# Substitutions in a minibinder against a YdeI/OmpD-associated protein

A tryptophan in a loop marks the binding site on the target, a Bacteroidota protein annotated as Bacteriocin-protection, YdeI or OmpD-Associated. The site also offers other aromatic residues, methionines and several basic side chains.

Target sequence, which may be one domain of the protein: MEKPLIDKKYLLEKFPGKGGWTYAIIPEVLQDKHAHFGWVKVKGFIDDFELKSYRLMPMGNGMLFLPVRAEIRKKIGKKDGDWVHVKLFADNDALEIPKELMLCLEDEPQALKNFLTYTESEQKAYIDWILGAKKEETRIERMAETVNKVLKGLKWKS

Starting sequence of the 92-residue minibinder: MRIYSKEELEEVYDEIMKAVNSLKSLDAKLLVLDYLLEVMSKMIEGSNDAEKIEFFIKKVKKLKKEYGELDEEFDEVSSGLIEEAEERLKAR

Co-folded model of the target and the binder:
């Protein structure tokens, strides 16, 4: 069930000064009070360009910005001062704690508590590693190792 | 406009870099790096504190060295921010 967060035209703007980059202000979307830094994960489109695993990011005034990098601008033929059609959806479905991992964590309450305090990025690092296993037995071994590391408060990190 | 301490600037750098380092793709890293540069630029805006400006320059130069050859837009943005900050430091 996908209901868009917004489906409107927005003005591309550029931050003043040297080193400014291009963005759109998205006032209709509110910060995620539960996310670190208040970022809102999104997917969707700018004109005909598909956005995957994108983020709206707050500036100090509390409003969210949609950055539009040069690769995108070149492909849609737009620049600051131009209007773009932006259609965004929440991208909360990208991260899902595997049922089997959740069951393992539930058997070790301290590990579950630790895991739930990790950022989504930290959780995703473990989940991606587990789901990257080609064999089921390797996936099971990675889940067990995850629980043991998380019980010790360890992040997957590089 | 509020004046941020050097410690607040350092905290923002460290926290956002944790997010950058946890991301897998260059495209995702660059998106968060753009945010980092903008936030830090705002945090030193209007400040005459040489230590904060020097910290900013040092970190942006490090990021330019790491990512500038990988992405032309990042190279241009980081270079512009460094130049602007160095001019502020000398104008005091």
């Amino acid at each position: 069930m996908e209901k868009p967060l917004i489906d409107k035209k927005y003005l591309l703007e550029k931050f003043p000064g040297k080193g400014g980059w291009t963005y759109a202000i998205i006032p209709e979307v509110l910060q995620d009070k539960h996310a670190h830094f208040g970022w809102v994960k999104v997917k969707g489109f700018i004109d005909d360009f598909e956005l995957k695993s994108y983020r709206l990011m707050p500036m100090g005034n509390g409003m969210l910005f949609l950055p539009v990098r040069a690769e995108i601008r070149k492909k849609i033929g737009k620049k600051d001062g131009d209007w773009v059609h932006v259609k965004l959806f929440a991208d909360n479905d990208a991260l899902e704690i595997p049922k089997e991992l959740m069951l393992c964590l539930e058997d070790e309450p301290q590990a579950l508590k630790n895991f739930l305090t990790y950022t989504e990025s930290e959780q995703k690092a473990y989940i991606d590693w587990i789901l990257g296993a080609k064999k089921e037995e390797t996936r099971i071994e990675r889940m067990a190792e995850t629980v043991n590391k998380v019980l010790k408060g360890l992040k997957w990190k590089s | 406009m509020r004046i941020y301490s050097k410690e607040e600037l350092e905290e923002v750098y460290d926290e956002i870099m944790k997010a950058v380092n946890s991301l897998k793709s260059l495209d995702a890293k660059l998106l968060v790096l753009d945010y980092l540069l903008e936030v830090m630029s705002k945090m030193i805006e209007g400040s005459n504190d040489a230590e904060k400006i020097e910290f900013f320059i040092k970190k942006v130069k490090k990021l330019k060295k790491e990512y500038g050859e990988l992405d032309e837009e990042f190279d241009e943005v980081s270079s512009g921010l460094i130049e602007e900050a160095e001019e502020r430091l000398k104008a005091r």

All structures and binding effects described here are computed, and however plausible, none has been measured.

In the starting model, the tryptophan, target W21, meets binder helices 2 and 4. Binder helix 1 lies against target F37 and W39, while binder D34, D71 and E73 form salt bridges with target R69. Every substitution is made in the binder, on the current lead, which is initially the starting design.

1. With Y to I at position 35 and E to Q at position 87, the predicted grip on the target loosens. Binder Y35, in helix 2, lies against target W39, M57 and P58 and hydrogen-bonds to the P58 backbone, whereas binder E87 has no steady contact. The variant cannot be placed reliably. Losing the tyrosine is the likelier cause, though the substitutions are not separated.

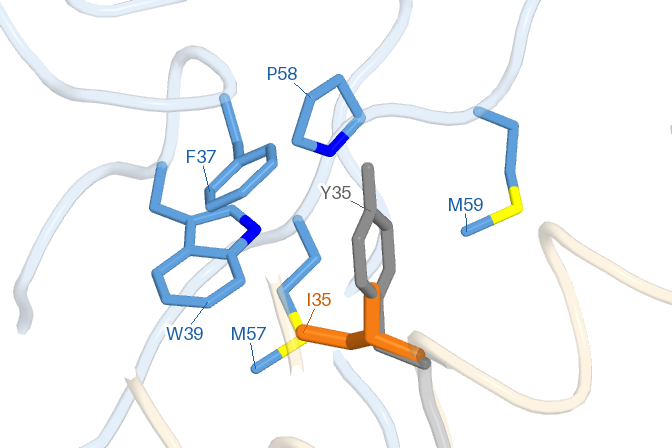
Y to I at position 35, overlaid on the earlier pose, with the old side chain gray, the new one orange and target residues including W39, M57 and P58 blue. The close-ups each come from a single predicted structure, whose polar contacts are dashed; the discussion ignores those that don't recur across predictions.

2. Changing E to F at position 73 is predicted to hurt binding. Binder E73, in helix 4, forms salt bridges with target R69 and R73 and a hydrogen bond to the backbone of target A70. A phenyl ring can supply neither interaction, which may explain the loss, although the variant has no dependable pose.

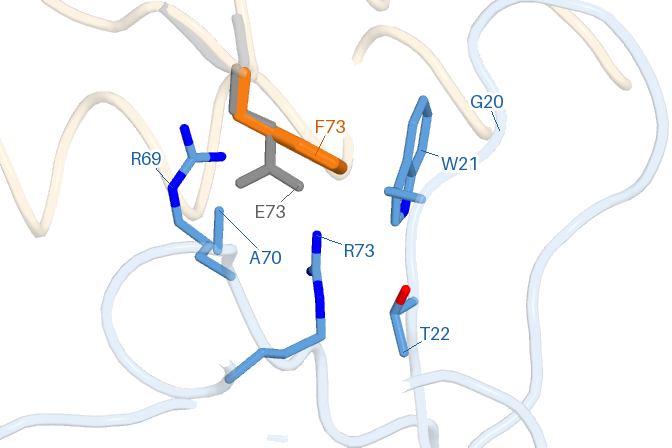
E to F at position 73, overlaid on the earlier pose, near target R69, A70 and R73.

3. With E to R at position 15 and E to F at position 38, the binder is expected to bind far more strongly than the current lead. In helix 1, binder R15 rests on target F37, which the glutamate only grazed. In helix 2, binder F38 keeps the contacts with target F15, W21 and M59 and adds F65. Binder E84 also gains contact with target K18. The nonpolar cluster probably suits a ring better than a carboxylate, but either substitution may contribute. Both are carried forward.

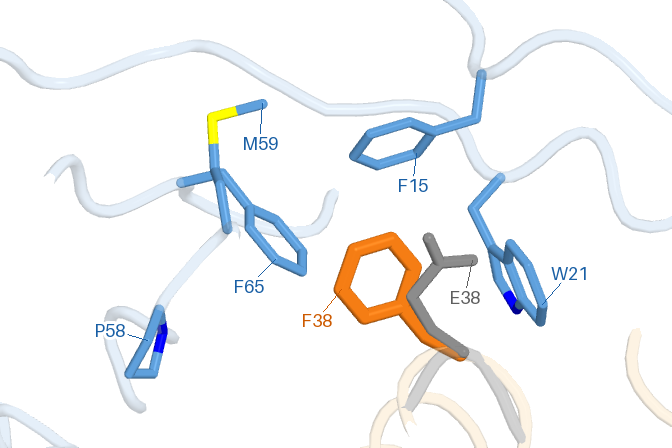
E to F at position 38 among target F15, W21, M59 and F65, with the old binder overlaid on the new pose.

4. The modelled grip of the variant with L to F at position 30 tightens. In helix 2, the leucine lies against target R69, while the phenylalanine hardly reaches it, so the local contacts do not explain the gain. Binder Y35 regains its hydrogen bond to the target P58 backbone, possibly an indirect benefit. This design becomes the current lead.

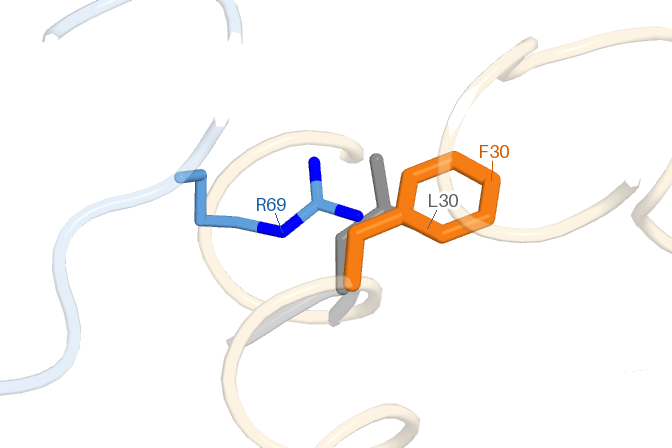
L to F at position 30 beside target R69.

5. Changing R to E at position 15 and L to D at position 31 greatly hurts predicted binding. Position 15 still meets target F37 but loses the salt bridge that the current lead makes with target E106. Binder L31, in helix 2, nestles against target Y54, M57 and P67, whereas aspartate makes only glancing contacts. A charge is probably costly on this nonpolar patch, though its share of the loss is unknown.

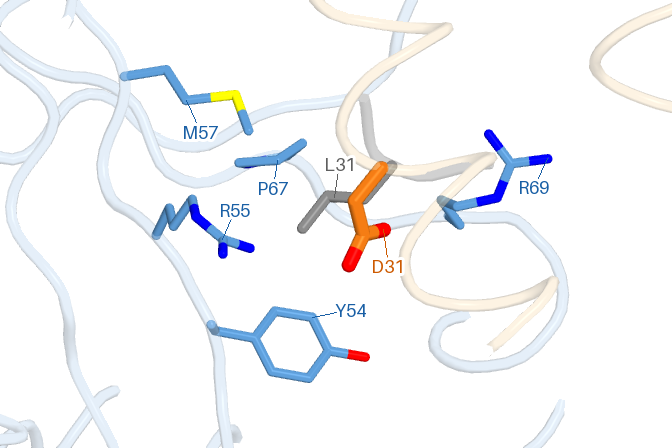
L to D at position 31 near target Y54, M57, P67 and R69.

6. With R to E at position 15 and F to Q at position 38, the binder is predicted to bind far more weakly than the current lead. Binder E15 puts a like charge near target E106 in place of the salt bridge. Binder Q38 hydrogen-bonds to the target G19 backbone but gives up target M59 and F65. Repulsion and reduced nonpolar contact may both contribute.

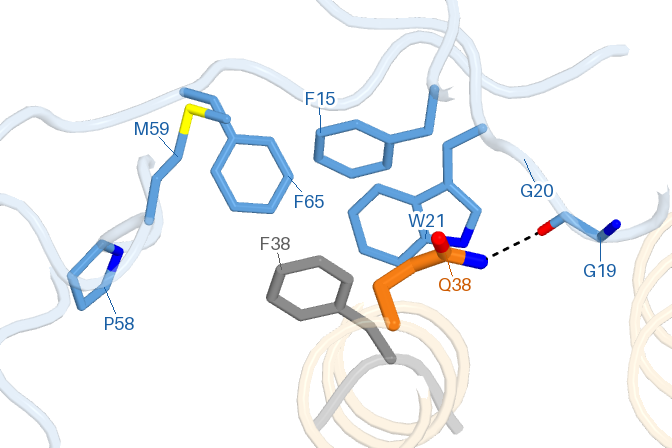
F to Q at position 38 with target F15, G19, W21, M59 and F65.

7. With Y to F at position 35, the computed grip loosens. The ring stays against target W39, M57 and P58, but the hydrogen bond to the P58 backbone and the contact with target F65 disappear. Binder R15 also loses its salt bridge with target E106. Since the substitution removes only the hydroxyl, that group appears to help anchor the tyrosine.

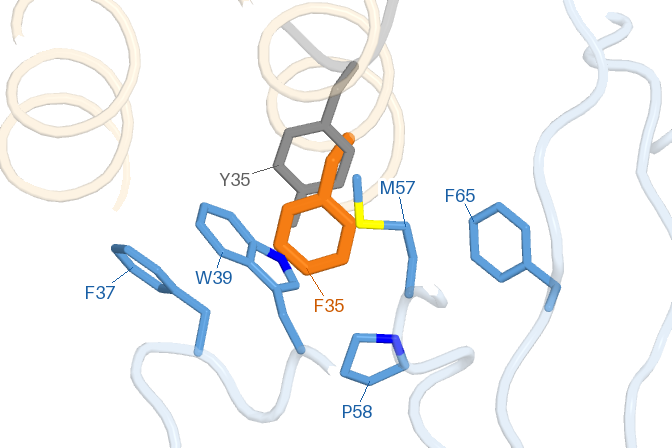
Y to F at position 35 with target W39, M57, P58 and F65.

8. Changing F to Y at position 38 is expected to hurt binding. Tyrosine retains the contacts with target F15, W21, M59 and F65 and adds a hydrogen bond to the M59 backbone, but binder Y35 loses its bond to neighbouring target P58. The added hydroxyl may compete with an existing interaction, or cost more to bury than it returns.

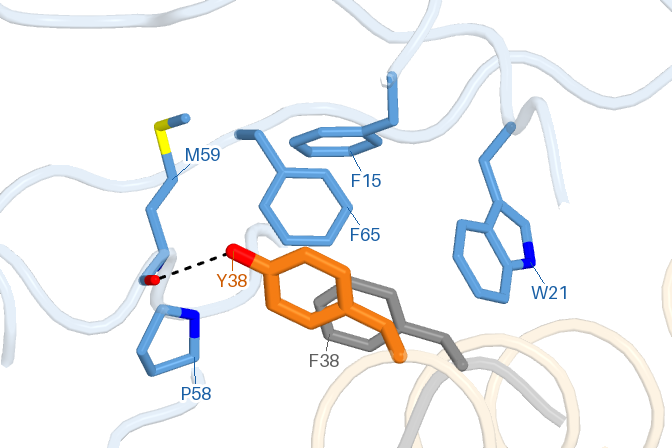
F to Y at position 38 with target F15, W21, P58, M59 and F65.

9. With A to M at position 19 and V to M at position 77, the binder is predicted to bind about as strongly as the current lead. Binder M19, in helix 1, keeps target W39 and reaches H36. Binder M77, in helix 4, meets target G19 and W21 as valine does. Binder D34 and L37 lose their packing against target W21, though D34 gains a backbone hydrogen bond to it. Gains and losses may cancel, and neither substitution is kept.

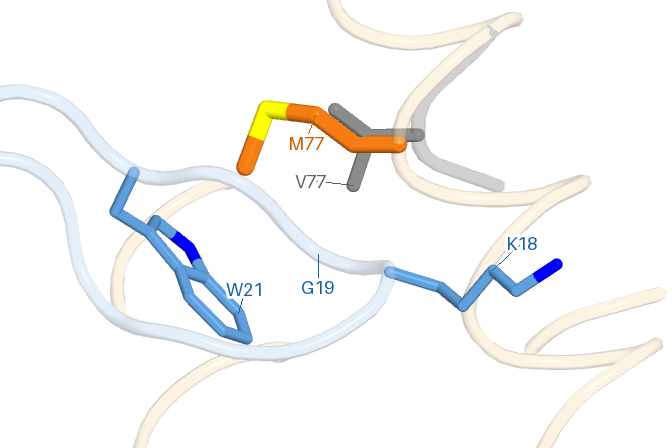
V to M at position 77 near target K18, G19 and W21.

10. The predicted grip of the variant with E to A at position 73 loosens. Alanine only brushes target R69 and A70, and the glutamate's salt bridges and backbone hydrogen bond are gone. The bridge from binder R15 to target E106 is also lost. Because a small side chain is unfavorable too, bulk alone probably does not account for design 2.

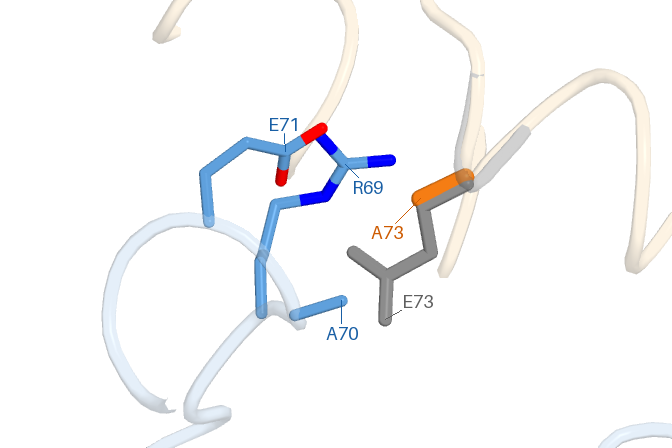
E to A at position 73 near target R69, A70 and E71, with the old binder overlaid on the new pose.

11. Changing Y to L at position 35 and E to Y at position 73 severely hurts computed binding. No trustworthy pose emerges, so the new contacts are unknown. Leucine lacks the hydroxyl that bonds to target P58, and tyrosine lacks the charge that pairs with target R69 and R73, so separate parts of the interface may be weakened at once.

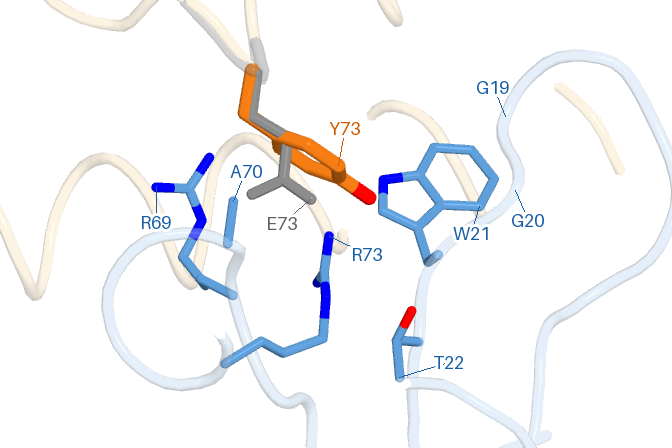
E to Y at position 73, overlaid on the earlier pose, near target W21, R69, A70 and R73.

12. With F to E at position 38 and L to F at position 81, the binder is expected to bind far more weakly than the current lead. Binder E38 gains a hydrogen bond to the target W21 backbone but loses target F65. In helix 4, binder L81 touches target K18, G19 and W21, whereas phenylalanine retains only G19. Binder Y35 also trades target P58 and F65 for M59. Either substitution could be disturbing the nonpolar packing.

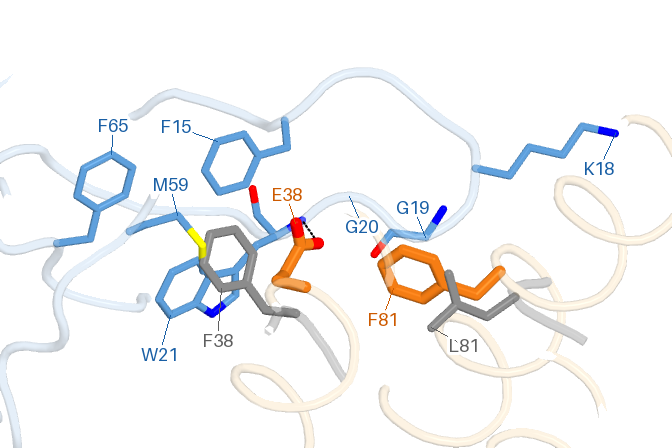
F to E at position 38 and L to F at position 81 with target F15, K18, G19, W21 and F65.

13. With D to T at position 71, the modelled grip loosens. This binder loop residue exchanges a salt bridge with target R69 for a hydrogen bond, and binder Y35 loses its bond to the target P58 backbone. A neutral hydroxyl is probably a poorer partner for the arginine here than a carboxylate.

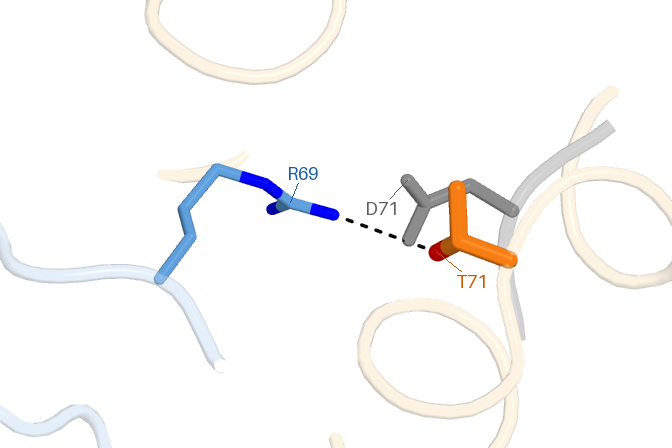
D to T at position 71 beside target R69.

14. Changing E to Y at position 73 and V to Y at position 77 is predicted to hurt binding greatly. Binder Y73 touches only target A70 and makes none of the glutamate's polar interactions. Binder Y77 hydrogen-bonds to target W21 and the G19 backbone, but the pose shifts, and binder L37 and L81 lose contact with that tryptophan. Together, the larger rings may not fit the original arrangement.

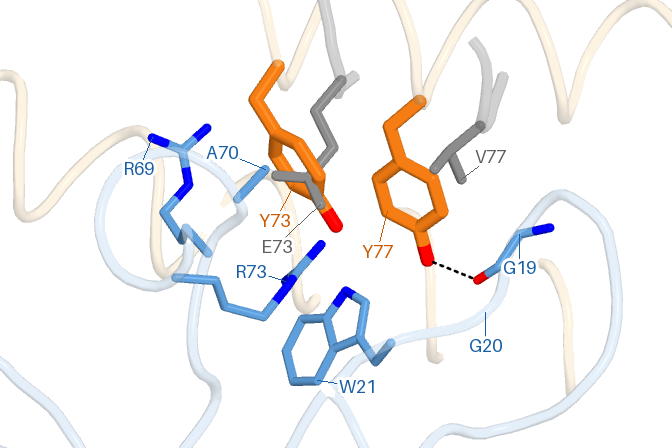
E to Y at position 73 and V to Y at position 77 with target G19, W21, R69, A70 and R73.

15. With E to Q at position 73 and F to Y at position 74, the binder is computed to bind about as strongly as the current lead. Glutamine gives up the salt bridges but preserves contact with target R69 and A70, including the hydrogen bond to the A70 backbone. Either ring at position 74 merely skims target R69. Shape and hydrogen bonding may therefore matter more than charge at position 73, although binder Y74, or a new backbone hydrogen bond between binder F30 and target R69, could be compensating. The current lead stays.

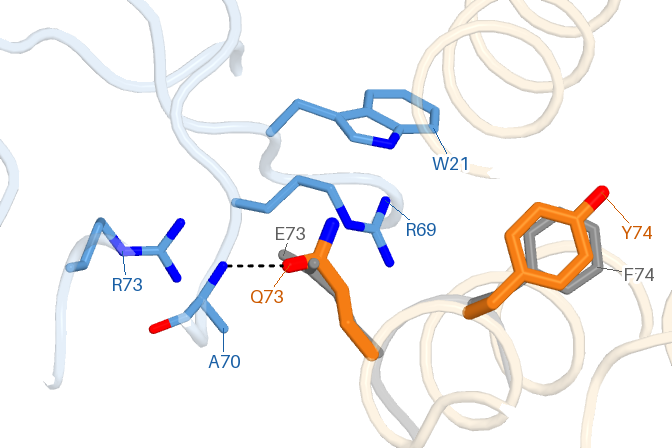
E to Q at position 73 and F to Y at position 74 near target R69, A70 and R73.

16. The predicted grip of the variant with L to N at position 31 loosens sharply. Asparagine hydrogen-bonds to the target R55 backbone but abandons target Y54, M57 and P67. Binder Y35 loses its bond to target P58 and its contact with F65, and binder R15 loses its salt bridge. As asparagine is neutral, this result and design 5 suggest a need for nonpolar packing here, beyond simply avoiding charge.

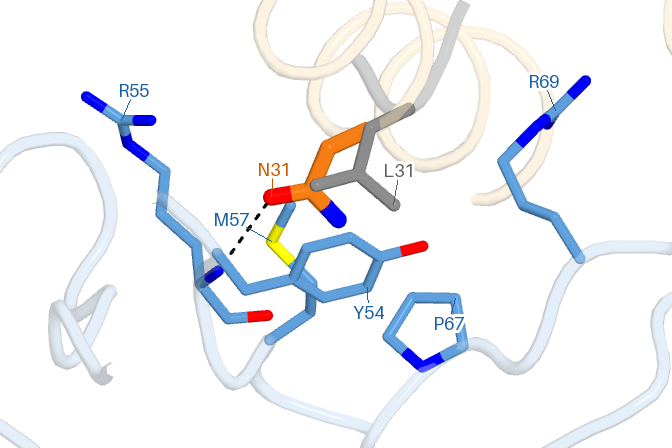
L to N at position 31 with target Y54, R55, M57 and P67.

17. Changing R to I at position 15 and F to V at position 74 hurts modelled binding. Isoleucine maintains contact with target F37 but cannot pair with target E106. Valine, like phenylalanine, scarcely meets target R69. Elsewhere, binder L37 loses target W21 and binder E73 loses its bridge to target R73, while binder E72 gains one to target K74. Lost charge pairing or altered support for helix 4 could be responsible.

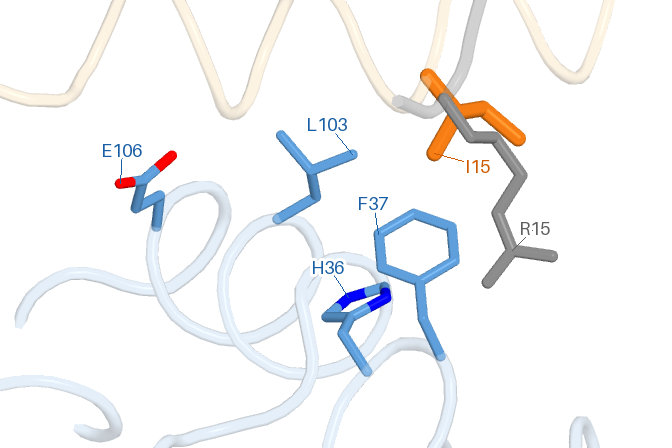
R to I at position 15 with target H36, F37, L103 and E106.

18. With G to A at position 80, the binder is predicted to bind more strongly than the current lead. Both residues make only marginal contact with target K18, so the contacts offer no explanation. Alanine favors helices more than glycine does and may steady helix 4. The substitution is kept.

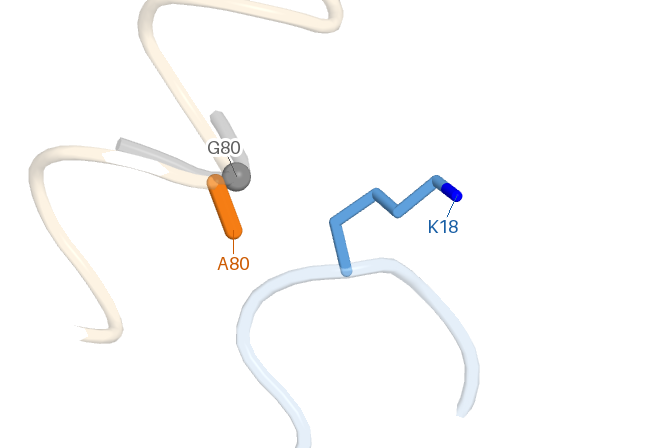
G to A at position 80 beside target K18.

## Overall result

Design 18 is the best overall, with a confidently modelled interface and far stronger predicted binding than the start. It carries E to R at position 15, L to F at position 30, E to F at position 38 and G to A at position 80.

Final sequence: MRIYSKEELEEVYDRIMKAVNSLKSLDAKFLVLDYLLFVMSKMIEGSNDAEKIEFFIKKVKKLKKEYGELDEEFDEVSSALIEEAEERLKAR

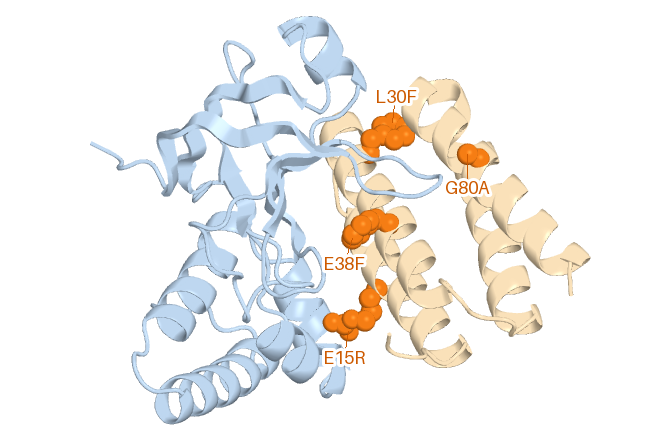
The final complex, with the target pale blue, the binder pale orange and the side chains that differ from the start shown as orange spheres.

## What the predictions favor

The predictions favor a largely nonpolar face on binder helix 2. Leucine at position 31 suits the patch around target Y54 and P67. Tyrosine at position 35 offers a ring to target W39 and M57 and a hydroxyl to the P58 backbone. At position 38, phenylalanine suits target F15, W21 and F65 better than tyrosine does. Binder L37, V77 and L81 add aliphatic contact with target W21.

Around target R69, the models prefer polar partners: aspartate at binder position 71, and glutamate, or possibly glutamine, at position 73 to reach the target A70 backbone. Binder D34 also pairs with this arginine but is untested. Binder F30 and A80 improve predicted binding despite little direct contact. Arginine at binder position 15 appears favorable, although it is never varied alone and its salt bridge is absent from the final model.

The predictions disfavor small polar residues at binder position 31, loss of the hydroxyl at 35, polar groups at 38, and alanine or aromatic rings at 73. Designs that gain a hydrogen bond while losing established nonpolar packing generally fare worse.